Engineer: The target is a bacterial phosphoadenosine phosphosulphate reductase domain-containing protein: MSIIDEALNDLSKARSISAKALVAYSGGKDSLVVTDLAVRSFESVEGFFMYLVPGLECVERQLEEGRKWFGIKIRLYPHWIAAKYVREGVYCNDWHGNNDLPEWKLNDIYALAMQEAKIPFILTGAKRADSGWRRRFMTTNYKEAVRNPIAGWHKYDVLAYLRARHIPEPPSSGKSATGIDLSTPSLLWLHDTYPDDFKRLCEYFPFAEAVVWRRKFYGI

The starting binder is a nanobody: QVQLVESGGGLVQPGGSLRLSCAASGFTIRLFDMGWYRQAPGKQRELVARFITPARTDYADSVKGRFTISGDNAKNTVYLQMNSLKPEDTAVYYCNADDALGALRGKSNSYWGQGTQVTVSS

Predicted complex (target, then binder):
Amino acid sequence: MSIIDEALNDLSKARSISAKALVAYSGGKDSLVVTDLAVRSFESVEGFFMYLVPGLECVERQLEEGRKWFGIKIRLYPHWIAAKYVREGVYCNDWHGNNDLPEWKLNDIYALAMQEAKIPFILTGAKRADSGWRRRFMTTNYKEAVRNPIAGWHKYDVLAYLRARHIPEPPSSGKSATGIDLSTPSLLWLHDTYPDDFKRLCEYFPFAEAVVWRRKFYGI
Amino acid sequence: QVQLVESGGGLVQPGGSLRLSCAASGFTIRLFDMGWYRQAPGKQRELVARFITPARTDYADSVKGRFTISGDNAKNTVYLQMNSLKPEDTAVYYCNADDALGALRGKSNSYWGQGTQVTVSS
Repeated sequence: MSIIDEALNDLSKARSISAKALVAYSGGKDSLVVTDLAVRSFESVEGFFMYLVPGLECVERQLEEGRKWFGIKIRLYPHWIAAKYVREGVYCNDWHGNNDLPEWKLNDIYALAMQEAKIPFILTGAKRADSGWRRRFMTTNYKEAVRNPIAGWHKYDVLAYLRARHIPEPPSSGKSATGIDLSTPSLLWLHDTYPDDFKRLCEYFPFAEAVVWRRKFYGI
Repeated sequence: QVQLVESGGGLVQPGGSLRLSCAASGFTIRLFDMGWYRQAPGKQRELVARFITPARTDYADSVKGRFTISGDNAKNTVYLQMNSLKPEDTAVYYCNADDALGALRGKSNSYWGQGTQVTVSS
């Protein structure tokens, strides 16, 4: 049985639960494959995207391209890691008074997305090949709410699918709007490519500007 | 067995309409890249309309705004609605199913129907 047939079998089981699918749409190569498989397998598909900073124009443009390409709605939710960054003072002041803020976790966002879409599961692009932990603990028979139809795929399989379907391969993770994080390479890329978006990110993470100053004065 | 059967062709006057049907068996149409091509006498087969995804379609410039491709998953059938027909649309129309996923199985298959004649003349 091919890896395609395995993925389609998993999606067929999910379809027996709901004719509608909800995809964790990260904009990365894996999520594009899962989205394409879903639009071919379900009566309708919705996506959701988790943003680090709301209102970045480069992110909105890339999401709109995905909405048009797949003919789907994509809802926005804050990324669970943003609250962690604020609590830890990553490029911002730590919040002594925020020790009682609710701890956001991935599953909290998943629950909200499922509730708003009225769909009882999420399809993700997670693969066992992505990490040792996933190799050991990601199963095809996991309970119901999180389904990983390409769990057995490798990077080559994902890229071959995109080529066969003529889906544009997204840029590598450190050079894409949907992959923005607080690493130095990501921040410099955003600054150099979308300076207004970098300014907006600095409204939330004011000390992120330091990476630009370090490069300017020290060449790093 | 994979089979594509076109129907709905015929003789029509300029400005008229026809609806072509392509009934597929042996596979699910949404899993294939479905489309319509045509071939006039002495000419090469050319794209008319095809799905890129279930939500995106591609049309030849010469038919844009006049022809519409659609699908009915319950009937496993693809349609081509042809309006405002012109003599230049006279051709044999072929349904095509391209198994782009076949590349992931080590082969790529393309299936064609027998064709249906469309003639547009006064």

Where does it sit?

Analyst: On a mostly helical surface. Numbering each chain sequentially, without an antibody scheme, binder Asp33 in CDR1 forms salt bridges with target Arg40 and Arg165. CDR2 lies against target Trp69, and CDR3 covers a hydrophobic patch around target Ile4 and Tyr161. Every structure and binding outcome here is a computational prediction, not a measurement.

Engineer: Call the best design so far the reference. After Leu101→Tyr, does the binder bind more or less avidly?

Analyst: Far more avidly, by prediction, so this variant becomes the reference. In CDR3, leucine touches target Ile4, Tyr161 and Arg165. Tyrosine keeps those and reaches Leu8, Leu37 and Arg40, suggesting that its ring fills the patch better. Binder Phe32 and Ala100 gain backbone hydrogen bonds to target Arg40 and Arg165 respectively, while binder Arg30 and Leu31 each lose a hydrogen bond.

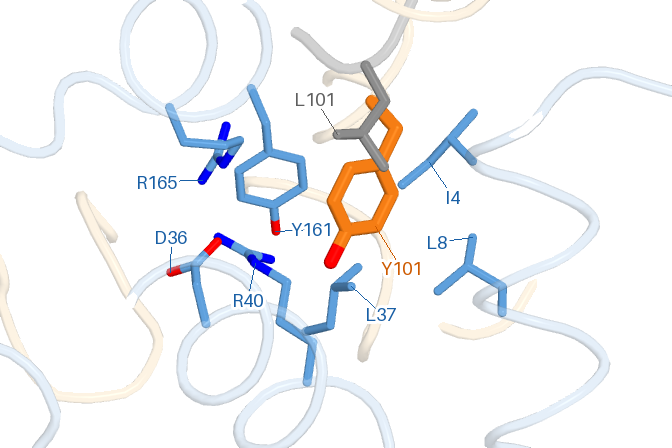
Leu101→Tyr, with the old side chain gray, the new one orange, and target residues including Ile4, Leu8 and Tyr161 blue. Here and below, any dashes link polar atoms that lie close in one sampled model; the description keeps to bonds found in a majority of the models.

Engineer: Is binding impaired by Phe32→Tyr?

Analyst: No, it is predicted to be about the same, and the reference stays. Either CDR1 residue hydrogen-bonds to target Arg40 through its backbone, so the added hydroxyl brings no new contact.

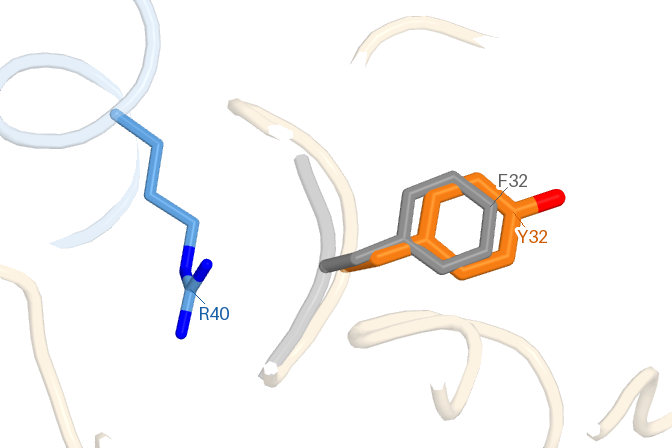
Phe32→Tyr beside target Arg40.

Engineer: Does the Ala55→Val variant bind less or more avidly than the reference?

Analyst: Far less avidly, the prediction says. This CDR2 alanine rests against target Phe70, and with valine the binder has no reliable placement. A branched side chain may not fit where the methyl does.

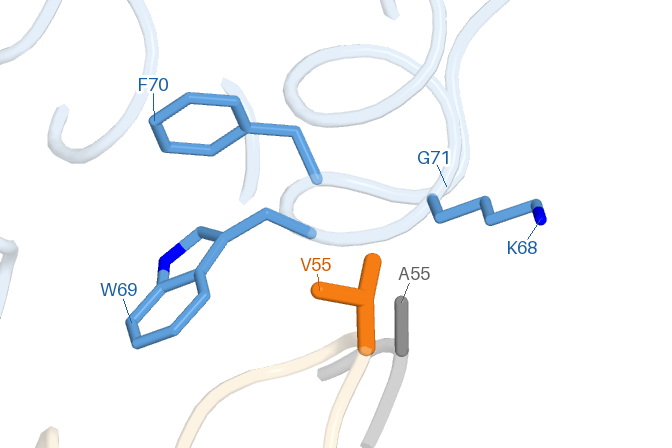
Ala55→Val laid onto the earlier pose, near target Trp69 and Phe70.

Engineer: Does Leu104→Ser disrupt association with the target?

Analyst: Yes, modelled association is severely disrupted. The CDR3 leucine covers target Ile4, Ala160, Tyr161 and Ala164, whereas the serine variant finds no convincing pose. A small polar group probably cannot replace that hydrophobic packing.

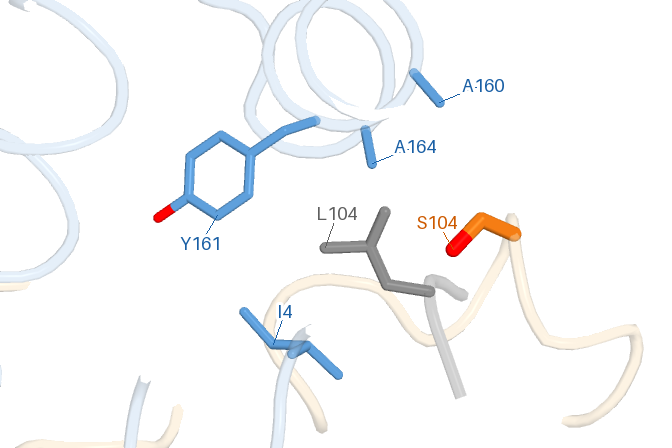
Leu104→Ser laid onto the earlier pose, with target Ile4, Ala160, Tyr161 and Ala164.

Engineer: After Leu31→Val, is binding more or less avid?

Analyst: Much less avid, as computed. Both CDR1 residues only graze target Leu8 and Arg40, but with valine, binder Ala100 and Tyr101 lose their packing against Arg40. Branching next to the backbone may shift the neighbouring loops.

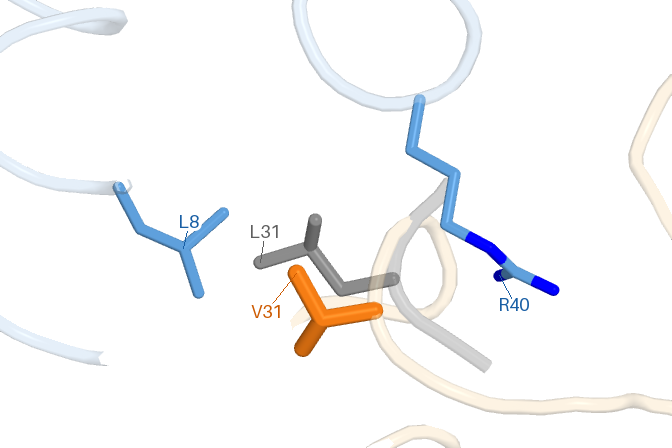
Leu31→Val near target Leu8 and Arg40.

Engineer: Is binding impaired by Asp33→Asn?

Analyst: Yes, predicted binding is greatly impaired. The salt bridges to target Arg40 and Arg165 vanish, and the binder adopts a different pose in which asparagine merely brushes target Pro102. Asparagine is similar in size but neutral, which points to a need for the charge.

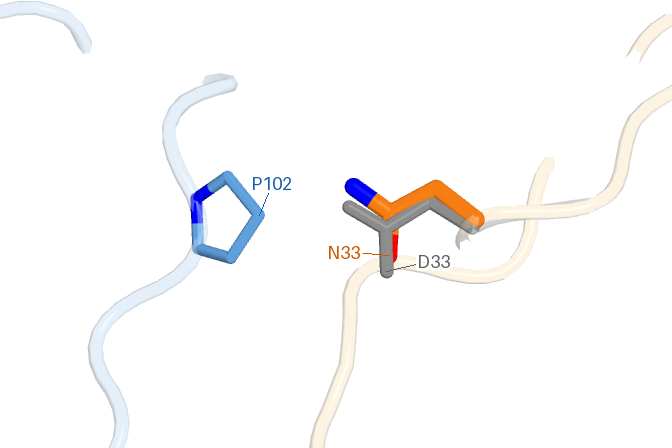
Asp33→Asn near target Pro102, with the old binder laid onto the new pose.

Engineer: Does the Tyr101→Trp variant bind less or more avidly than the reference?

Analyst: Less avidly, in the prediction. Tryptophan keeps most of tyrosine's contacts and adds a hydrogen bond to target Tyr161, but it no longer lies against target Arg165, and binder Leu104 loses target Ala160. The double ring may be too bulky for the patch.

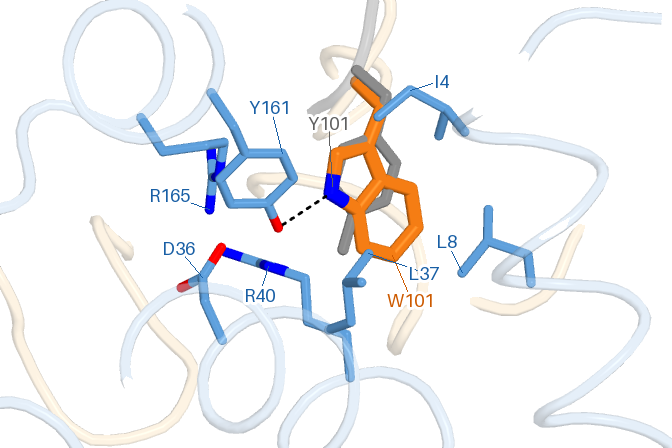
Tyr101→Trp among target residues including Ile4, Tyr161 and Arg165.

Engineer: Does Leu31→Met disrupt association?

Analyst: No, association is predicted to improve, and the substitution joins Tyr101 in the reference. Where leucine only skims target Leu8 and Arg40, methionine settles against Arg40. Its flexible, unbranched chain plausibly follows the arginine's aliphatic stem better than leucine or valine can.

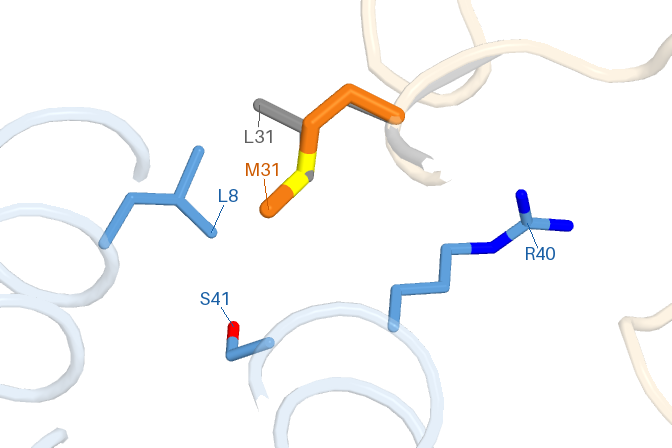
Leu31→Met with target Leu8, Arg40 and Ser41.

Engineer: After Asp33→Glu, does the binder bind more or less avidly?

Analyst: Far less avidly, by prediction. Aspartate pairs with target Arg40 and Arg165, while glutamate yields no dependable pose despite its identical charge. One extra methylene presumably puts the carboxylate out of position, so length seems to matter too.

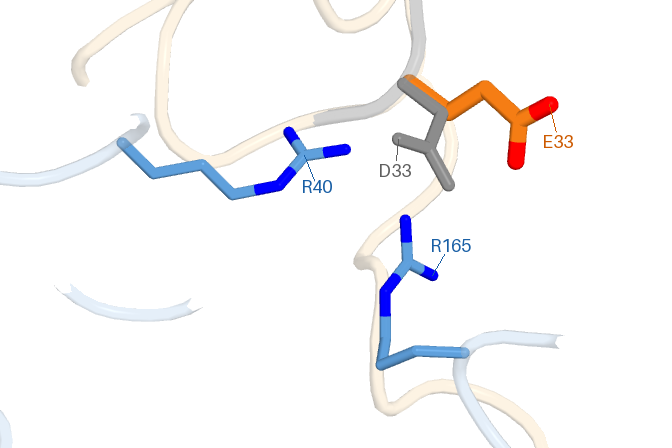
Asp33→Glu laid onto the earlier pose, with target Arg40 and Arg165.

Engineer: Is binding impaired by Ala103→Pro?

Analyst: Not at all; computed binding is enhanced, and the reference now carries Pro103 as well. Neither CDR3 residue touches the target steadily. Elsewhere, binder Ile52 gains a backbone hydrogen bond to target Arg40, and binder Pro54 leaves target Val39 and Arg40. Proline restricts the backbone and may steady the loop, but no contact of its own explains the gain.

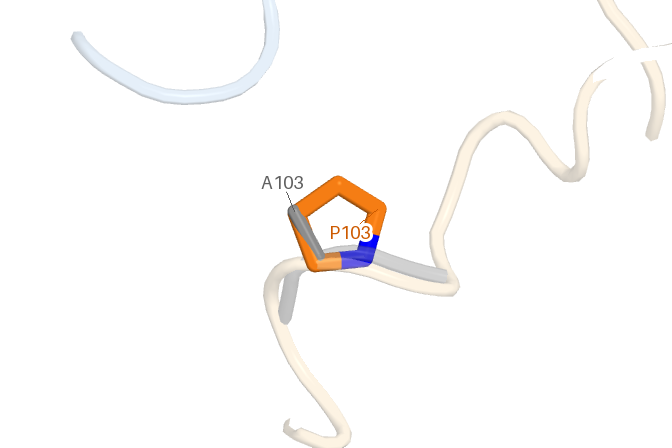
Ala103→Pro, with no target residue close enough to be drawn.

Engineer: Does the Thr53→Phe variant bind less or more avidly than the reference?

Analyst: Far less avidly, as modelled. The CDR2 threonine hardly reaches target Val39, while phenylalanine presses against Val39 and Arg40, and binder Pro54 regains Val39. However, binder Ile52 loses its backbone hydrogen bond to Arg40. The ring may displace the loop at a cost that extra packing cannot repay.

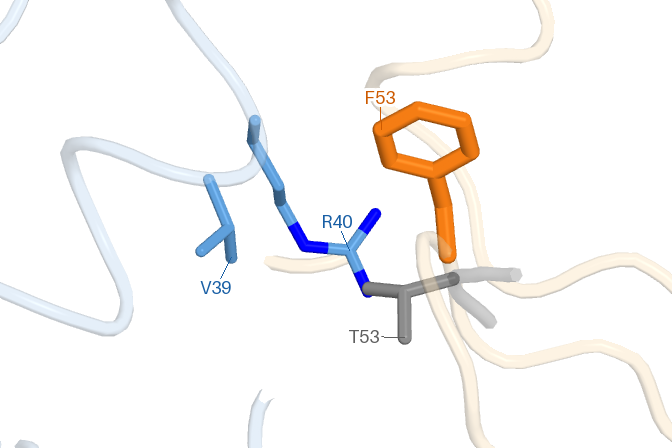
Thr53→Phe beside target Val39 and Arg40.

Engineer: Does Asp33→Thr disrupt association?

Analyst: Yes, severe disruption is predicted. In place of the salt bridges to target Arg40 and Arg165, there is no trustworthy pose. Threonine is neutral and branched, and its hydroxyl is probably a poor stand-in for a carboxylate between two positive charges.

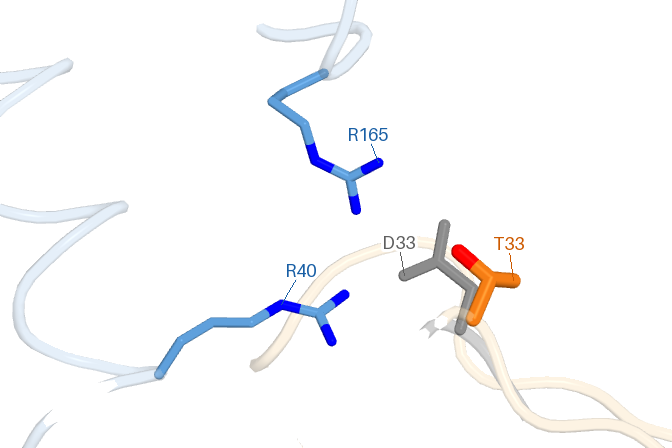
Asp33→Thr laid onto the earlier pose, with target Arg40 and Arg165.

Engineer: After Tyr101→Phe, is binding more or less avid?

Analyst: Less avid, by prediction. Phenylalanine keeps all of tyrosine's current partners and adds target Arg40. Binder Pro54 also gains packing, and binder Arg30 gains a hydrogen bond to target Val39 while escaping the like charge of target Arg15. The contacts do not explain the loss, although the comparison suggests that the hydroxyl contributes.

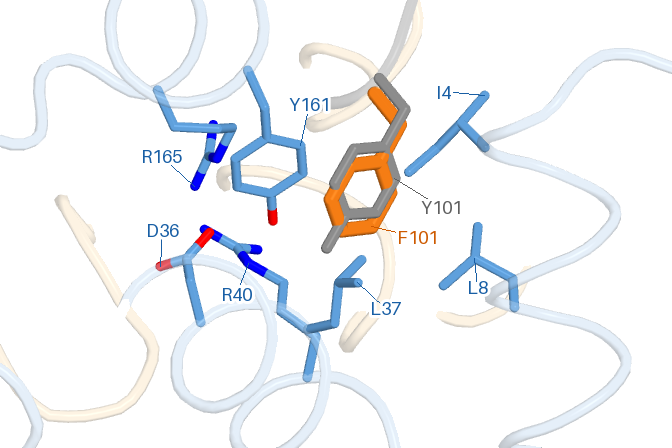
Tyr101→Phe among target residues including Leu37, Arg40 and Tyr161.

Engineer: Is binding impaired by Phe32→Tyr on the current reference?

Analyst: Yes, this time predicted binding is impaired. Residue 32 keeps its backbone hydrogen bond to target Arg40, but binder Ile52 loses its own, and binder Pro54 returns to target Val39 and Arg40. That reverses the contact changes seen with Pro103, which may be why a previously neutral substitution now has a cost.

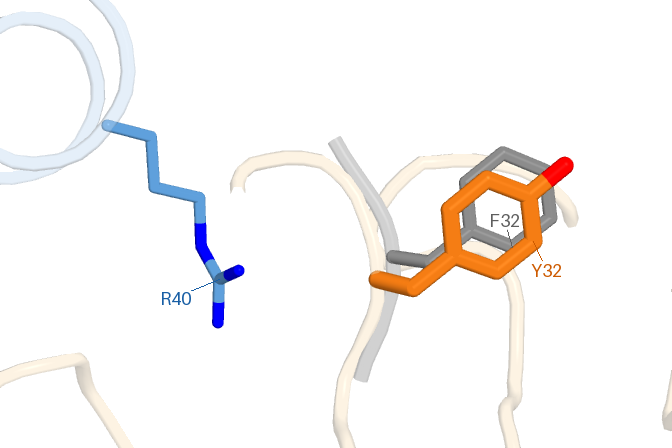
Phe32→Tyr with target Arg40.

Engineer: Does the Ala55→Met variant bind less or more avidly than the reference?

Analyst: Far less avidly, as computed. Alanine here lightly touches the target from Lys68 to Gly71, and methionine leaves the binder without a credible placement. Even a flexible chain appears to need more room than is available.

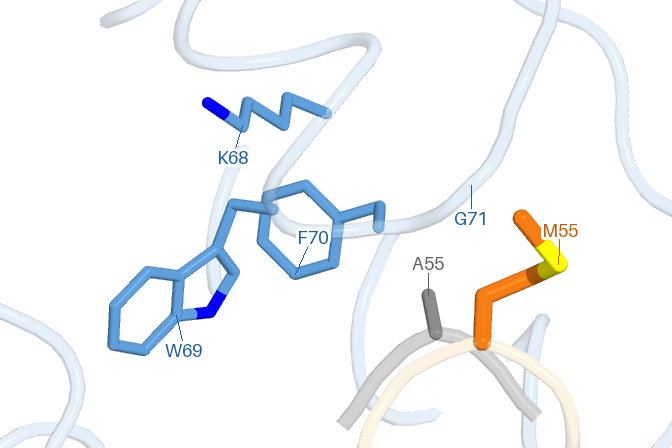
Ala55→Met near target Lys68, Trp69, Phe70 and Gly71.

Engineer: Does Ala55→Phe disrupt association?

Analyst: Yes, modelled association is badly disrupted. Alanine's light contact with that same target stretch gives way to an uncertain pose. As with valine and methionine, crowding is the likely cause.

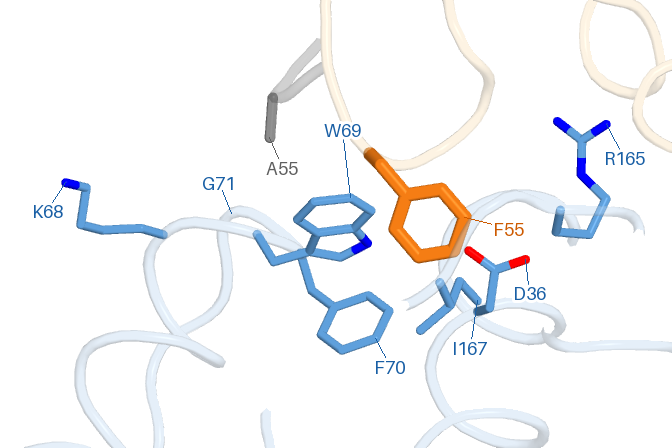
Ala55→Phe laid onto the earlier pose, with target residues including Trp69, Phe70 and Arg165.

Engineer: Which design comes out best overall?

Analyst: Leu31→Met + Leu101→Tyr + Ala103→Pro. It is predicted to bind far better than the starting design, and its interface is modelled with confidence. Its sequence is: QVQLVESGGGLVQPGGSLRLSCAASGFTIRMFDMGWYRQAPGKQRELVARFITPARTDYADSVKGRFTISGDNAKNTVYLQMNSLKPEDTAVYYCNADDAYGPLRGKSNSYWGQGTQVTVSS

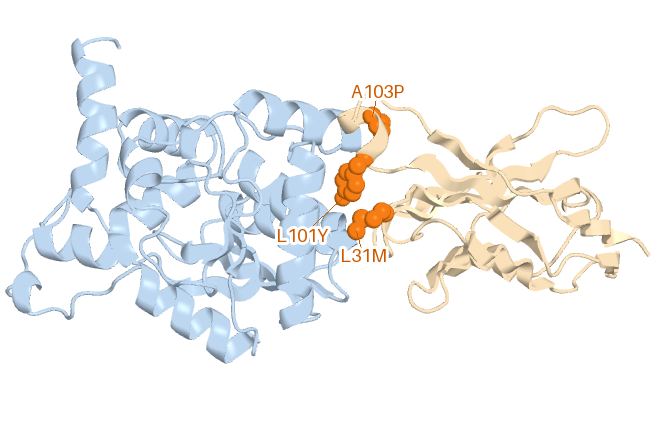
The whole final complex, with the target pale blue, the binder pale orange, and the side chains that differ from the start as orange spheres.

Engineer: So what does this target want from a binder?

Analyst: The predictions favor a short acidic side chain, Asp33, pairing with target Arg40 and Arg165. Around it, binder Arg30, Phe32 and Ile52 make backbone hydrogen bonds to Arg40, and binder Ala100 makes one to Arg165. On the hydrophobic patch around target Ile4 and Tyr161, they favor tyrosine at binder position 101 over leucine, phenylalanine or tryptophan, with nonpolar Leu104 alongside. Binder Arg56 and Arg105 add salt bridges to target Asp36 and Asp5 respectively, though no variant tests them.

At the binder's supporting positions, they favor unbranched methionine at 31, phenylalanine at 32, proline at 103 and a small alanine at 55. They argue against changing the charge or length at 33, adding bulk at 53 or 55, and placing valine at 31 or serine at 104.